Student: The target is the acyl-CoA thioesterase YbgC from Haemophilus influenzae.

Target sequence: MLDNGFSFPVRVYYEDTDAGGVVYHARYLHFFERARTEYLRTLNFTQQTLLEEQQLAFVVKTLAIDYCVAAKLDDLLMVETEVSEVKGATILFEQRLMRNTLMLSKATVKVACVDLGKMKPVAFPKEVKAAFHHLK

Starting nanobody, numbered sequentially along its chain: QGQLVESGGGLVQPGGSLRLSCADAGSTSSTHKMGWYRQAPGKERELVARITFFGTTKYADFVKGRFTISRDNAKSTLYLQMNSLKPEDTAMYYCAKAVLQVGGPSKDYWGQGTRVTVSA

Predicted starting complex, target first:
């Protein structure tokens, strides 16, 4: 089976836009982050539970983003997320922001697992890594 | 949805090469990962290689650099270049694609397969 991906809808609101009605560049990062958070939720993981029960947080280590076509007020967009790499302490996400068939933006996001009690990077829990399936 | 159609299989001697193709007439923007799987008689279907929409590849360990996966998004076509073929590569080779779904796991779609036979 191929690795799973996830699609998450985002509506652009006034708060996301500047005076000209286009989405401010930092808001794209919020759309991508919310999609990753909801993807984890569909896999039965919440970041608050991981924090409270295991002292773990998922943090962005690197992010590269391309802005191709401006998103506008009232757009209904889809954030498409797939995992391209799973390693002991990092997961690499490939994400696109889509309006229908048009790609507005794309991002590659490397996320690390951090043990807040020890204040250093640690391996992701086995359950989290298994949920993001890698090719056998 | 369209149908995945593989081609390029055949009979080849050990050490030979083949290039498999997979046409996806129903390609959409929600098609993400594509891959090649194989199944030898009496064995389970196994991944050979997969490629993401961004072009990031992953290969099964048995490939050991002999095969190269690629895709042409403009032609909606997936390829597998197979070099240094061995008798143990004999199998039915299947093209697969993943199509994303809102709020749930993606769905995999499969072609009918193309036969590869490696024998002296």
């Amino acid at each position: 089976m191929l690795d799973n991906g996830f699609s998450f809808p985002v509506r652009v609101y006034y708060e996301d836009t500047d005076a000209g009605g286009v989405v401010y560049h930092a808001r794209y990062l919020h759309f991508f982050e919310r999609a990753r958070t909801e993807y984890l939720r569909t896999l039965n993981f919440t970041q608050q539970t991981l924090l409270e029960e295991q002292q773990l947080a998922f943090v962005v280590k690197t992010l590269a983003i391309d802005y191709c076509v401006a998103a506008k007020l009232d757009d209904l967009l889809m954030v498409e997320t797939e995992v391209s790499e799973v390693k002991g302490a990092t997961i690499l996400f490939e994400q696109r922001l889509m309006r229908n068939t048009l790609m507005l933006s794309k991002a590659t996001v490397k996320v690390a697992c951090v043990d807040l009690g020890k204040m250093k990077p640690v391996a992701f829990p086995k359950e989290v890594k298994a949920a993001f399936h890698h090719l056998k | 949805q369209g149908q995945l159609v593989e081609s390029g299989g055949g009979l080849v001697q050990p050490g030979g090469s083949l290039r498999l193709s997979c046409a996806d007439a129903g390609s959409t923007s929600s098609t993400h990962k594509m891959g090649w799987y194989r199944q030898a008689p009496g064995k389970e279907r196994e991944l050979v290689a997969r490629i993401t929409f961004f072009g990031t590849t992953k290969y099964a360990d048995f490939v050991k650099g002999r095969f190269t996966i690629s895709r042409d998004n403009a032609k909606s076509t997936l390829y597998l270049q197979m070099n240094s073929l061995k008798p143990e590569d004999t199998a039915m080779y299947y093209c697969a694609k993943a199509v994303l779904q809102v709020g749930g796991p993606s769905k995999d779609y499969w072609g009918q397969g193309t036969r590869v036979t490696v024998s002296a």

Tutor: All the structures and binding outcomes here are computed predictions, with no laboratory measurement behind them.

Student: The first design makes L100F and G104K in the binder's CDR3. What happens?

Tutor: L100 rests against target G5 and E80, while G104 only grazes G5 and F6. The pair is predicted to strengthen binding, so this design becomes the parent, the best so far and the base for further substitutions. F100 keeps the leucine's contacts and adds target F6, S7 and T81, while K104 stays peripheral. The broader ring plausibly covers this surface better, though neither substitution is tested alone.

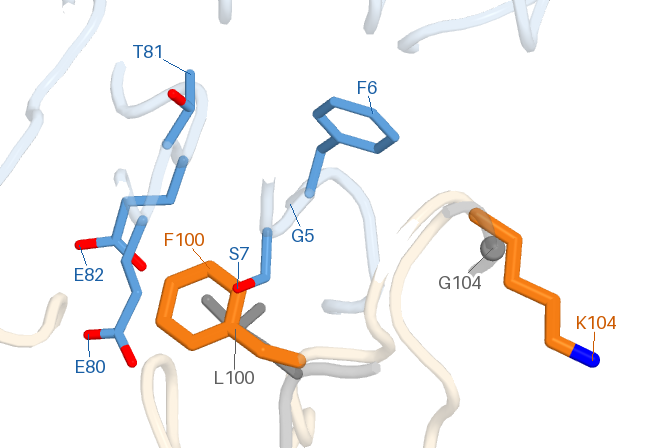
L100F and G104K beside target G5, F6, S7 and E80, with old side chains gray, new ones orange and target residues blue. Each close-up shows one of several predicted models, with close polar atoms joined by dashes; the text goes by what most predictions agree on, which may be fewer bonds.

Student: What about T56K with D108Y?

Tutor: T56 in CDR2 hydrogen-bonds to target E94. D108 in CDR3 lies along target M1 to D3 and bonds to their backbone, close to D3's like charge. The design ranks worse than the parent. K56 trades the E94 bond for a salt bridge with target E85, and Y108 reaches target L135 but lets go of D3. The lost hydrogen bonds may outweigh those gains.

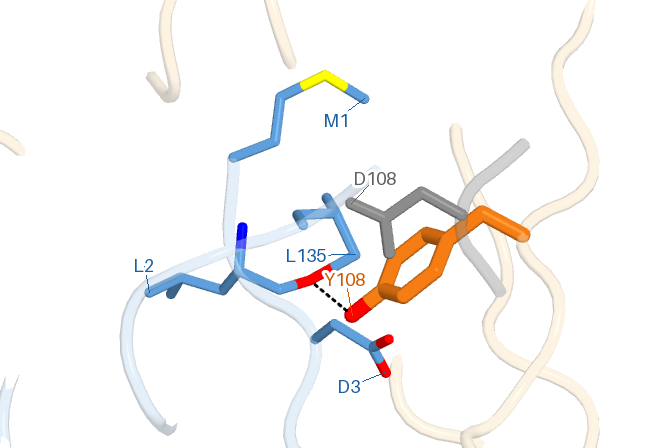
D108Y with target M1, L2, D3 and L135.

Student: And K33M together with V102P?

Tutor: K33 in CDR1 touches target L2, hydrogen-bonds to N4 and the V83 backbone, and forms a salt bridge with E82. V102 in CDR3 contacts target P9 and M78. Predicted binding is about unchanged, so the parent stays. M33 lies against target L2 and E82 and bonds to E82 through its backbone, while P102 keeps only M78. Gains and losses may cancel.

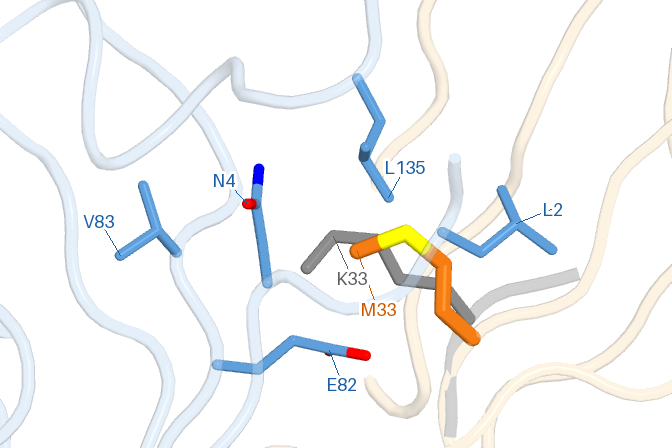
K33M among target L2, N4, E82 and V83.

Student: How do K58Q and S106Y fare?

Tutor: K58 in CDR2 bonds to the backbone of target K136, and S106 in CDR3 pairs backbone to backbone with target D3 and G5. The modelled interaction gets much weaker. Q58 bonds to the target's S84 backbone instead, and Y106 reaches E82 but loses the pairing. A bulky ring may not suit such closely spaced main chains, although K58Q could share the blame.

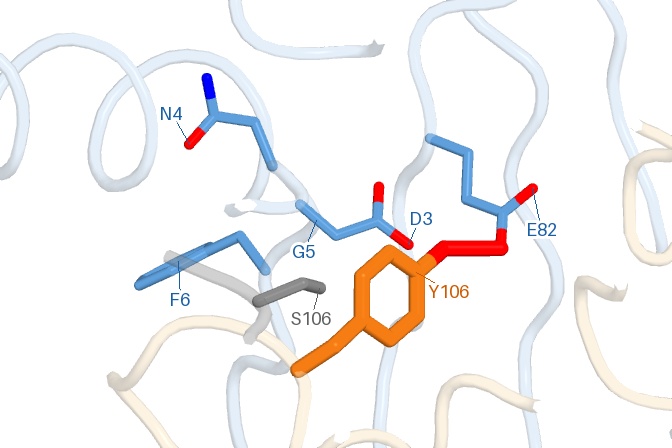
S106Y near target D3, N4, G5 and E82.

Student: Suppose the binder takes M34W and K104L.

Tutor: Both positions are marginal to the interface, with M34 in CDR1 brushing target L2 and K104 brushing G5 and F6. This is predicted to weaken binding. The new side chains are just as marginal, so their contacts don't explain it. Binder Q101 and S106 lose backbone pairing with target S7 and D3, which suggests an indirect effect on loop shape.

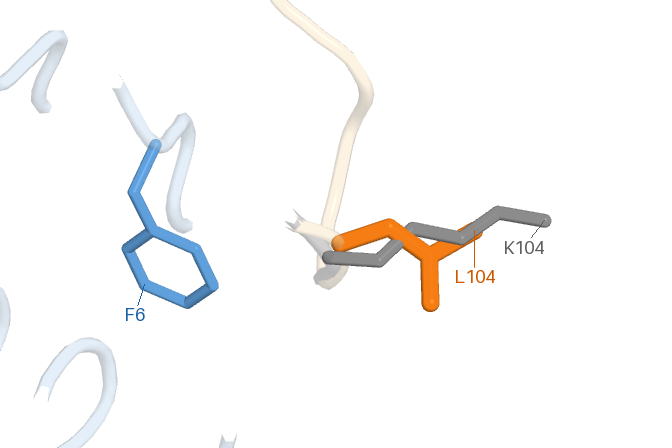
K104L next to target F6.

Student: What comes of K33L with F54D?

Tutor: K33 has its salt bridge to target E82 and the neighbouring hydrogen bonds, and F54 in CDR2 lies across target E94, R96 and K106. The design ranks far worse. Its placement on the target is too uncertain to read new contacts from. Losing the ring's cover over those long side chains is one possible cause, but the leucine cannot be ruled out.

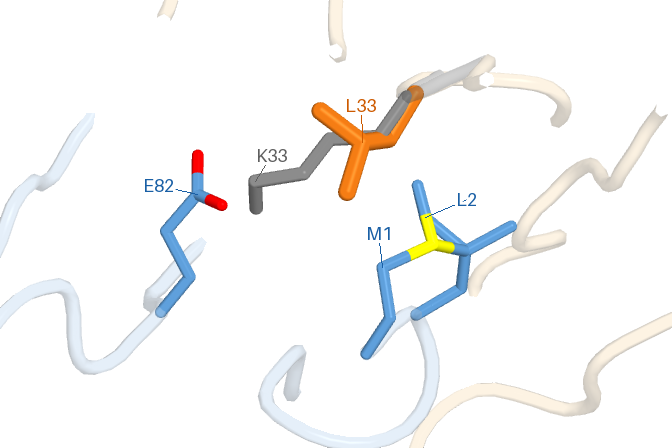
K33L near target M1, L2 and E82, with the old binder superimposed on the new pose.

Student: And if K33R is paired with F100N?

Tutor: K33 links target L2, N4, E82 and V83, while F100 spans G5 to S7, E80 and T81. The modelled interaction gets weaker. R33 keeps the salt bridge to E82. N100 hydrogen-bonds to target E80 and the F6 backbone but no longer reaches S7 or T81. Polar bonds may be a poor exchange for the ring's coverage, though the arginine may also contribute.

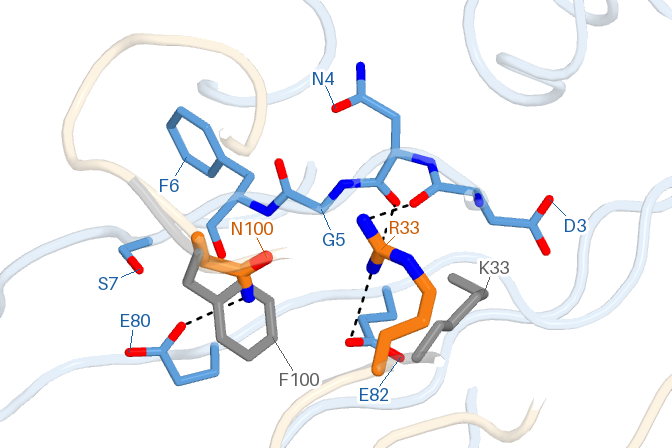
F100N and K33R with target D3, N4, F6, E80 and E82.

Student: What do R50T and D108Y do together?

Tutor: R50 in CDR2 touches target L2 and bonds to the S84 backbone, and D108 holds the backbone of target L2 and D3. They are predicted to weaken binding. T50 still meets L2 but loses S84, probably because it is too short. Y108 contacts target L2 and L135 and keeps only the bond to D3. Either loss could matter.

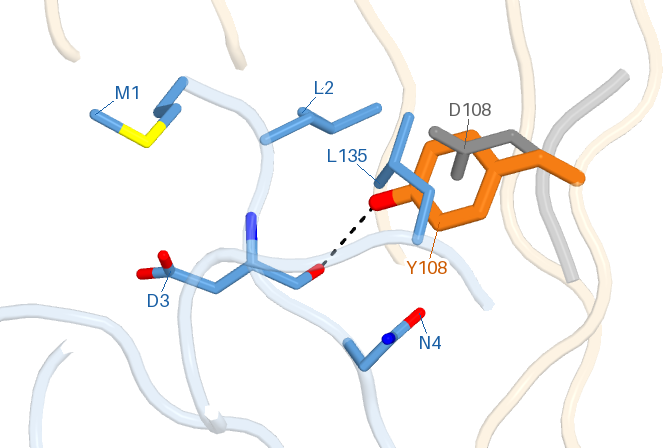
D108Y alongside target M1 to N4 and L135.

Student: What does K33M do alone?

Tutor: It replaces the lysine that pairs with target E82 and bonds to N4 and V83. This design ranks better and becomes the parent. M33 nestles against target L2, D3 and E82, and its backbone bonds to E82. Binder T31 also gains a hydrogen bond to target R96. A flexible, uncharged chain may fill this space without the cost of burying a charge. The comparison also suggests that V102P offset this benefit earlier.

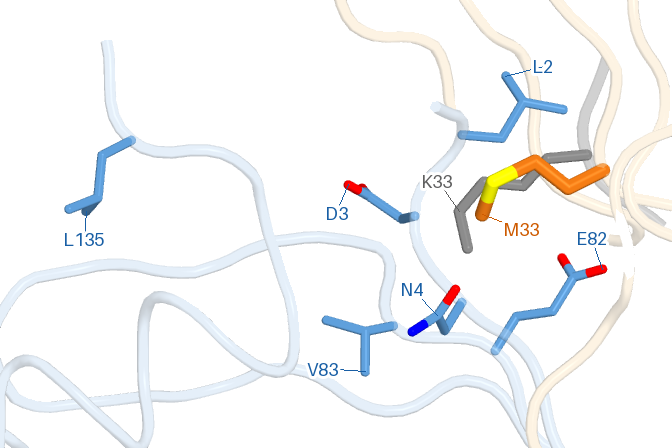
K33M surrounded by target L2, D3, N4, E82 and V83.

Student: How about T52N and K104Q?

Tutor: T52 in CDR2 sits against target S84 and E94 and hydrogen-bonds to E94, while K104 skims G5 to S7. Predicted binding weakens sharply. N52 bonds to both E82 and E94 but leaves S84, and binder M33 loses its backbone bond to E82. Q104 hardly engages the target. Threonine's compact, branched shape may matter more than an extra hydrogen bond, but the two substitutions aren't separated.

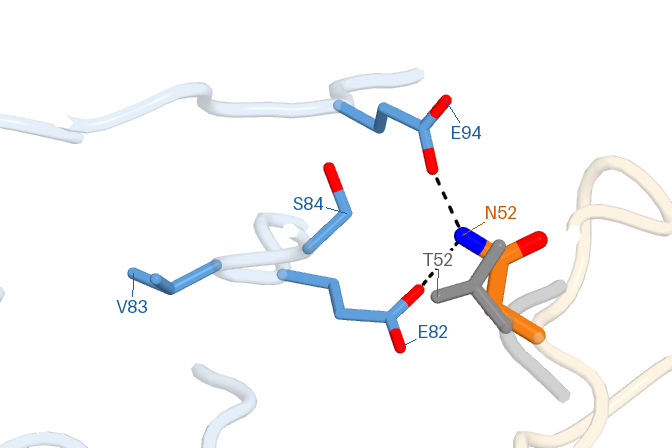
T52N facing target E82, S84 and E94.

Student: What is predicted for F54N with D108Y?

Tutor: F54 covers target E94, R96 and K106. In this parent, D108 touches target M1 and bonds to the L2 backbone. The design ranks far worse. N54 keeps only E94, whereas Y108 bonds along the target backbone from L2 to N4. Since the tyrosine gains contacts, the missing phenylalanine is the likelier cause, though every design with D108Y so far has ranked lower.

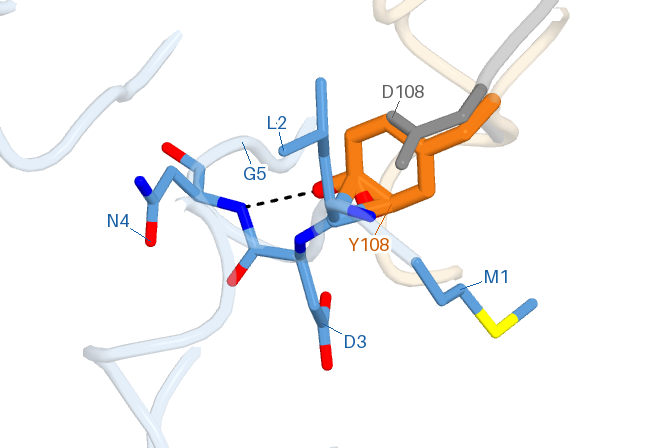
D108Y along target M1 to G5.

Student: And F54Q with K97L?

Tutor: F54 again starts on target E94, R96 and K106, and K97 in CDR3 scarcely meets target L2. The modelled interaction gets slightly weaker. Q54 touches E94 and hydrogen-bonds to target T108 and the A107 backbone, while L97 stays on the fringe. Glutamine's reach may let it recover part of what the ring provides.

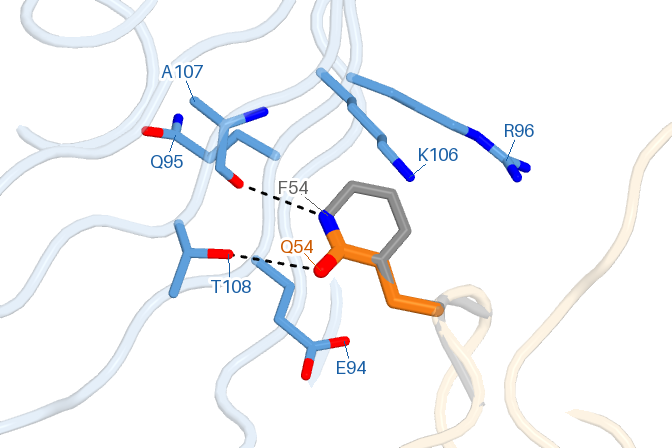
F54Q with target E94, R96, K106, A107 and T108.

Student: What happens when V102P comes with S106A?

Tutor: V102 touches target P9 and M78, and S106 hydrogen-bonds to the backbone of target G5. The design ranks slightly better and is carried forward as the parent. P102 keeps M78, and A106 preserves the backbone pairing with G5, so the serine hydroxyl seems dispensable. Binder D108 gains a bond to the target's D3 backbone, and framework W110 meets target M1. Proline may steady the loop, but it gave no gain alongside K33M, so neither substitution earns the credit alone.

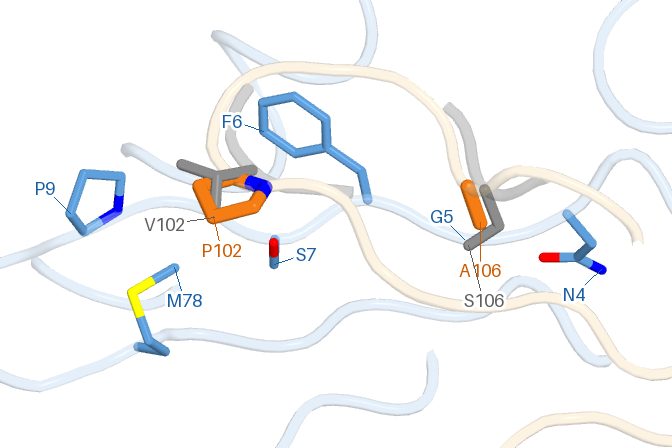
S106A and V102P near target G5, P9 and M78.

Student: What follows from F54E and K58L?

Tutor: F54 now contacts target E94, Q95, R96 and K106, and K58 leans on target L135. The pair is predicted to weaken binding greatly. E54 forms salt bridges with R96 and K106, and L58 keeps L135, but binder T31 loses its bonds to R96. Complementary charge apparently doesn't replace the ring, perhaps because glutamate is costly to strip of water and sits beside the acidic E94. K58L may add to the loss.

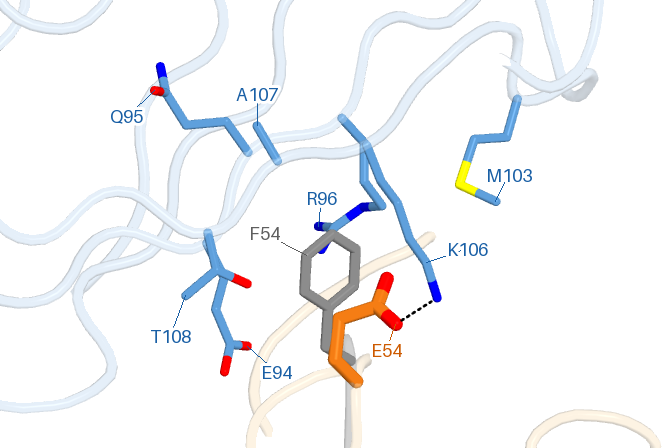
F54E among target E94, Q95, R96 and K106.

Student: How does the binder do with F100Y and K104W?

Tutor: F100 lies over target G5 to S7, E80 and E82, and K104 only skirts G5 to S7. This ranks far worse, and the prediction settles on no reliable arrangement of the complex. The added hydroxyl or the bulky tryptophan might disturb how CDR3 sits, but there are no trustworthy contacts to decide it.

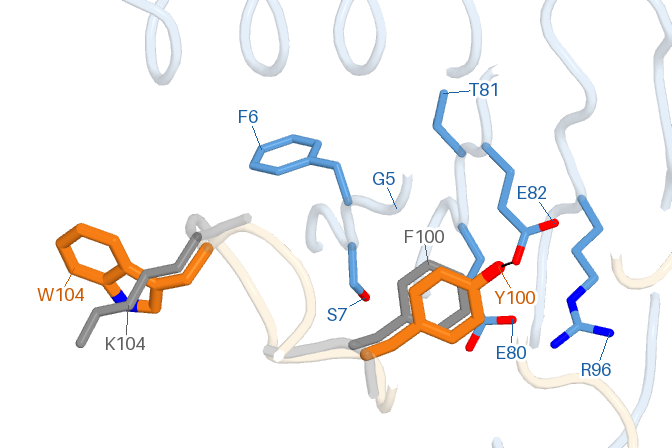
F100Y and K104W with target G5 to S7, E80 and E82.

Student: What if M33K puts the lysine back?

Tutor: M33 touches target L2, N4 and E82, with its backbone bonded to E82. The modelled interaction gets weaker. K33 forms a salt bridge with target D3, but that backbone bond goes, as does a bond from binder T31 to target R96. Single substitutions in both directions now favor methionine over lysine, possibly because it lets CDR1 settle better.

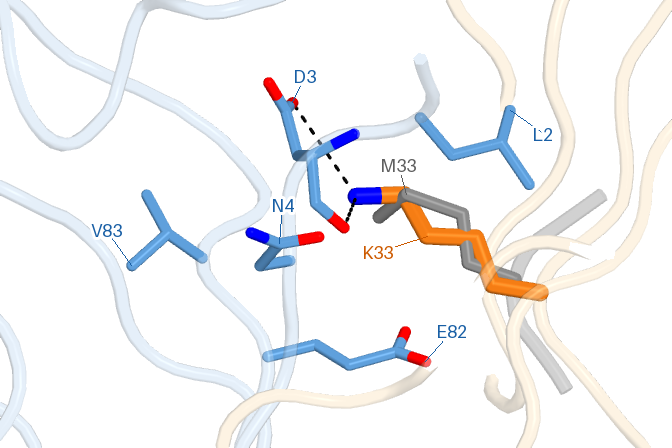
M33K beside target L2, D3, N4 and E82.

Student: And M33K combined with K104G?

Tutor: M33 starts from the same contacts with target L2, N4 and E82, and K104 is at the edge of G5 to S7. The design ranks worse. G104 gains backbone pairing with target S7, while K33 bonds to the D3 backbone and lacks methionine's bond to E82. Any benefit from glycine seems too small to offset the lysine.

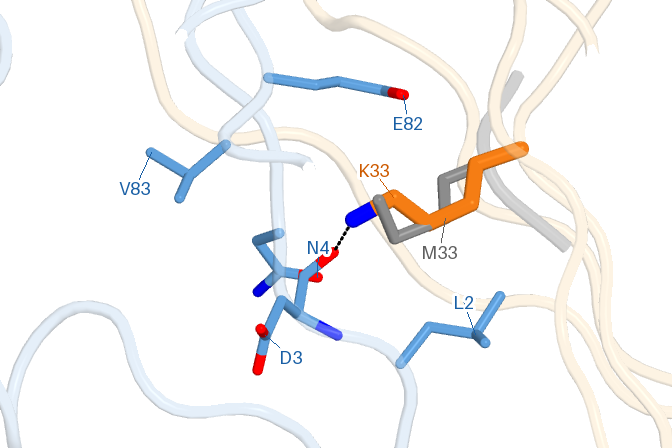
M33K with target L2, D3, E82 and V83.

Student: Which design is best overall?

Tutor: The one carrying K33M, L100F, V102P, G104K and S106A. It ranks far better than the start, and its interface is predicted with confidence.

Final sequence: QGQLVESGGGLVQPGGSLRLSCADAGSTSSTHMMGWYRQAPGKERELVARITFFGTTKYADFVKGRFTISRDNAKSTLYLQMNSLKPEDTAMYYCAKAVFQPGKPAKDYWGQGTRVTVSA

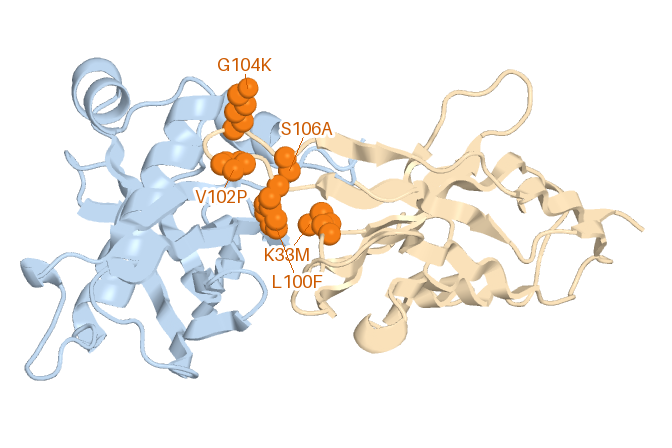
The whole final complex, with the target pale blue, the binder pale orange and side chains that differ from the start as orange spheres.

Student: So what does this target want from a binder?

Tutor: The predictions favor uncharged side chains that cover its surface, even where that surface is charged. That means phenylalanine at binder position 54 over target E94, R96 and K106, phenylalanine at 100 across target G5 to S7 and E80, and methionine at 33 between target L2 and E82. Only the methionine is tested in isolation.

They also favor keeping the polar anchors: binder T52 and T56 on target E94, R50 on the target's S84 backbone, and D108 and framework Y37 on its N-terminal backbone. A small residue at binder 106 suits backbone pairing with target G5, and proline is tolerated at 102.

The predictions argue against lysine at binder 33 and, less directly, against polar or acidic replacements at 54, asparagine at 52 or 100, and tyrosine at 100, 106 or 108. A new salt bridge is no sure gain in predicted binding when it costs aromatic contact or an existing hydrogen bond.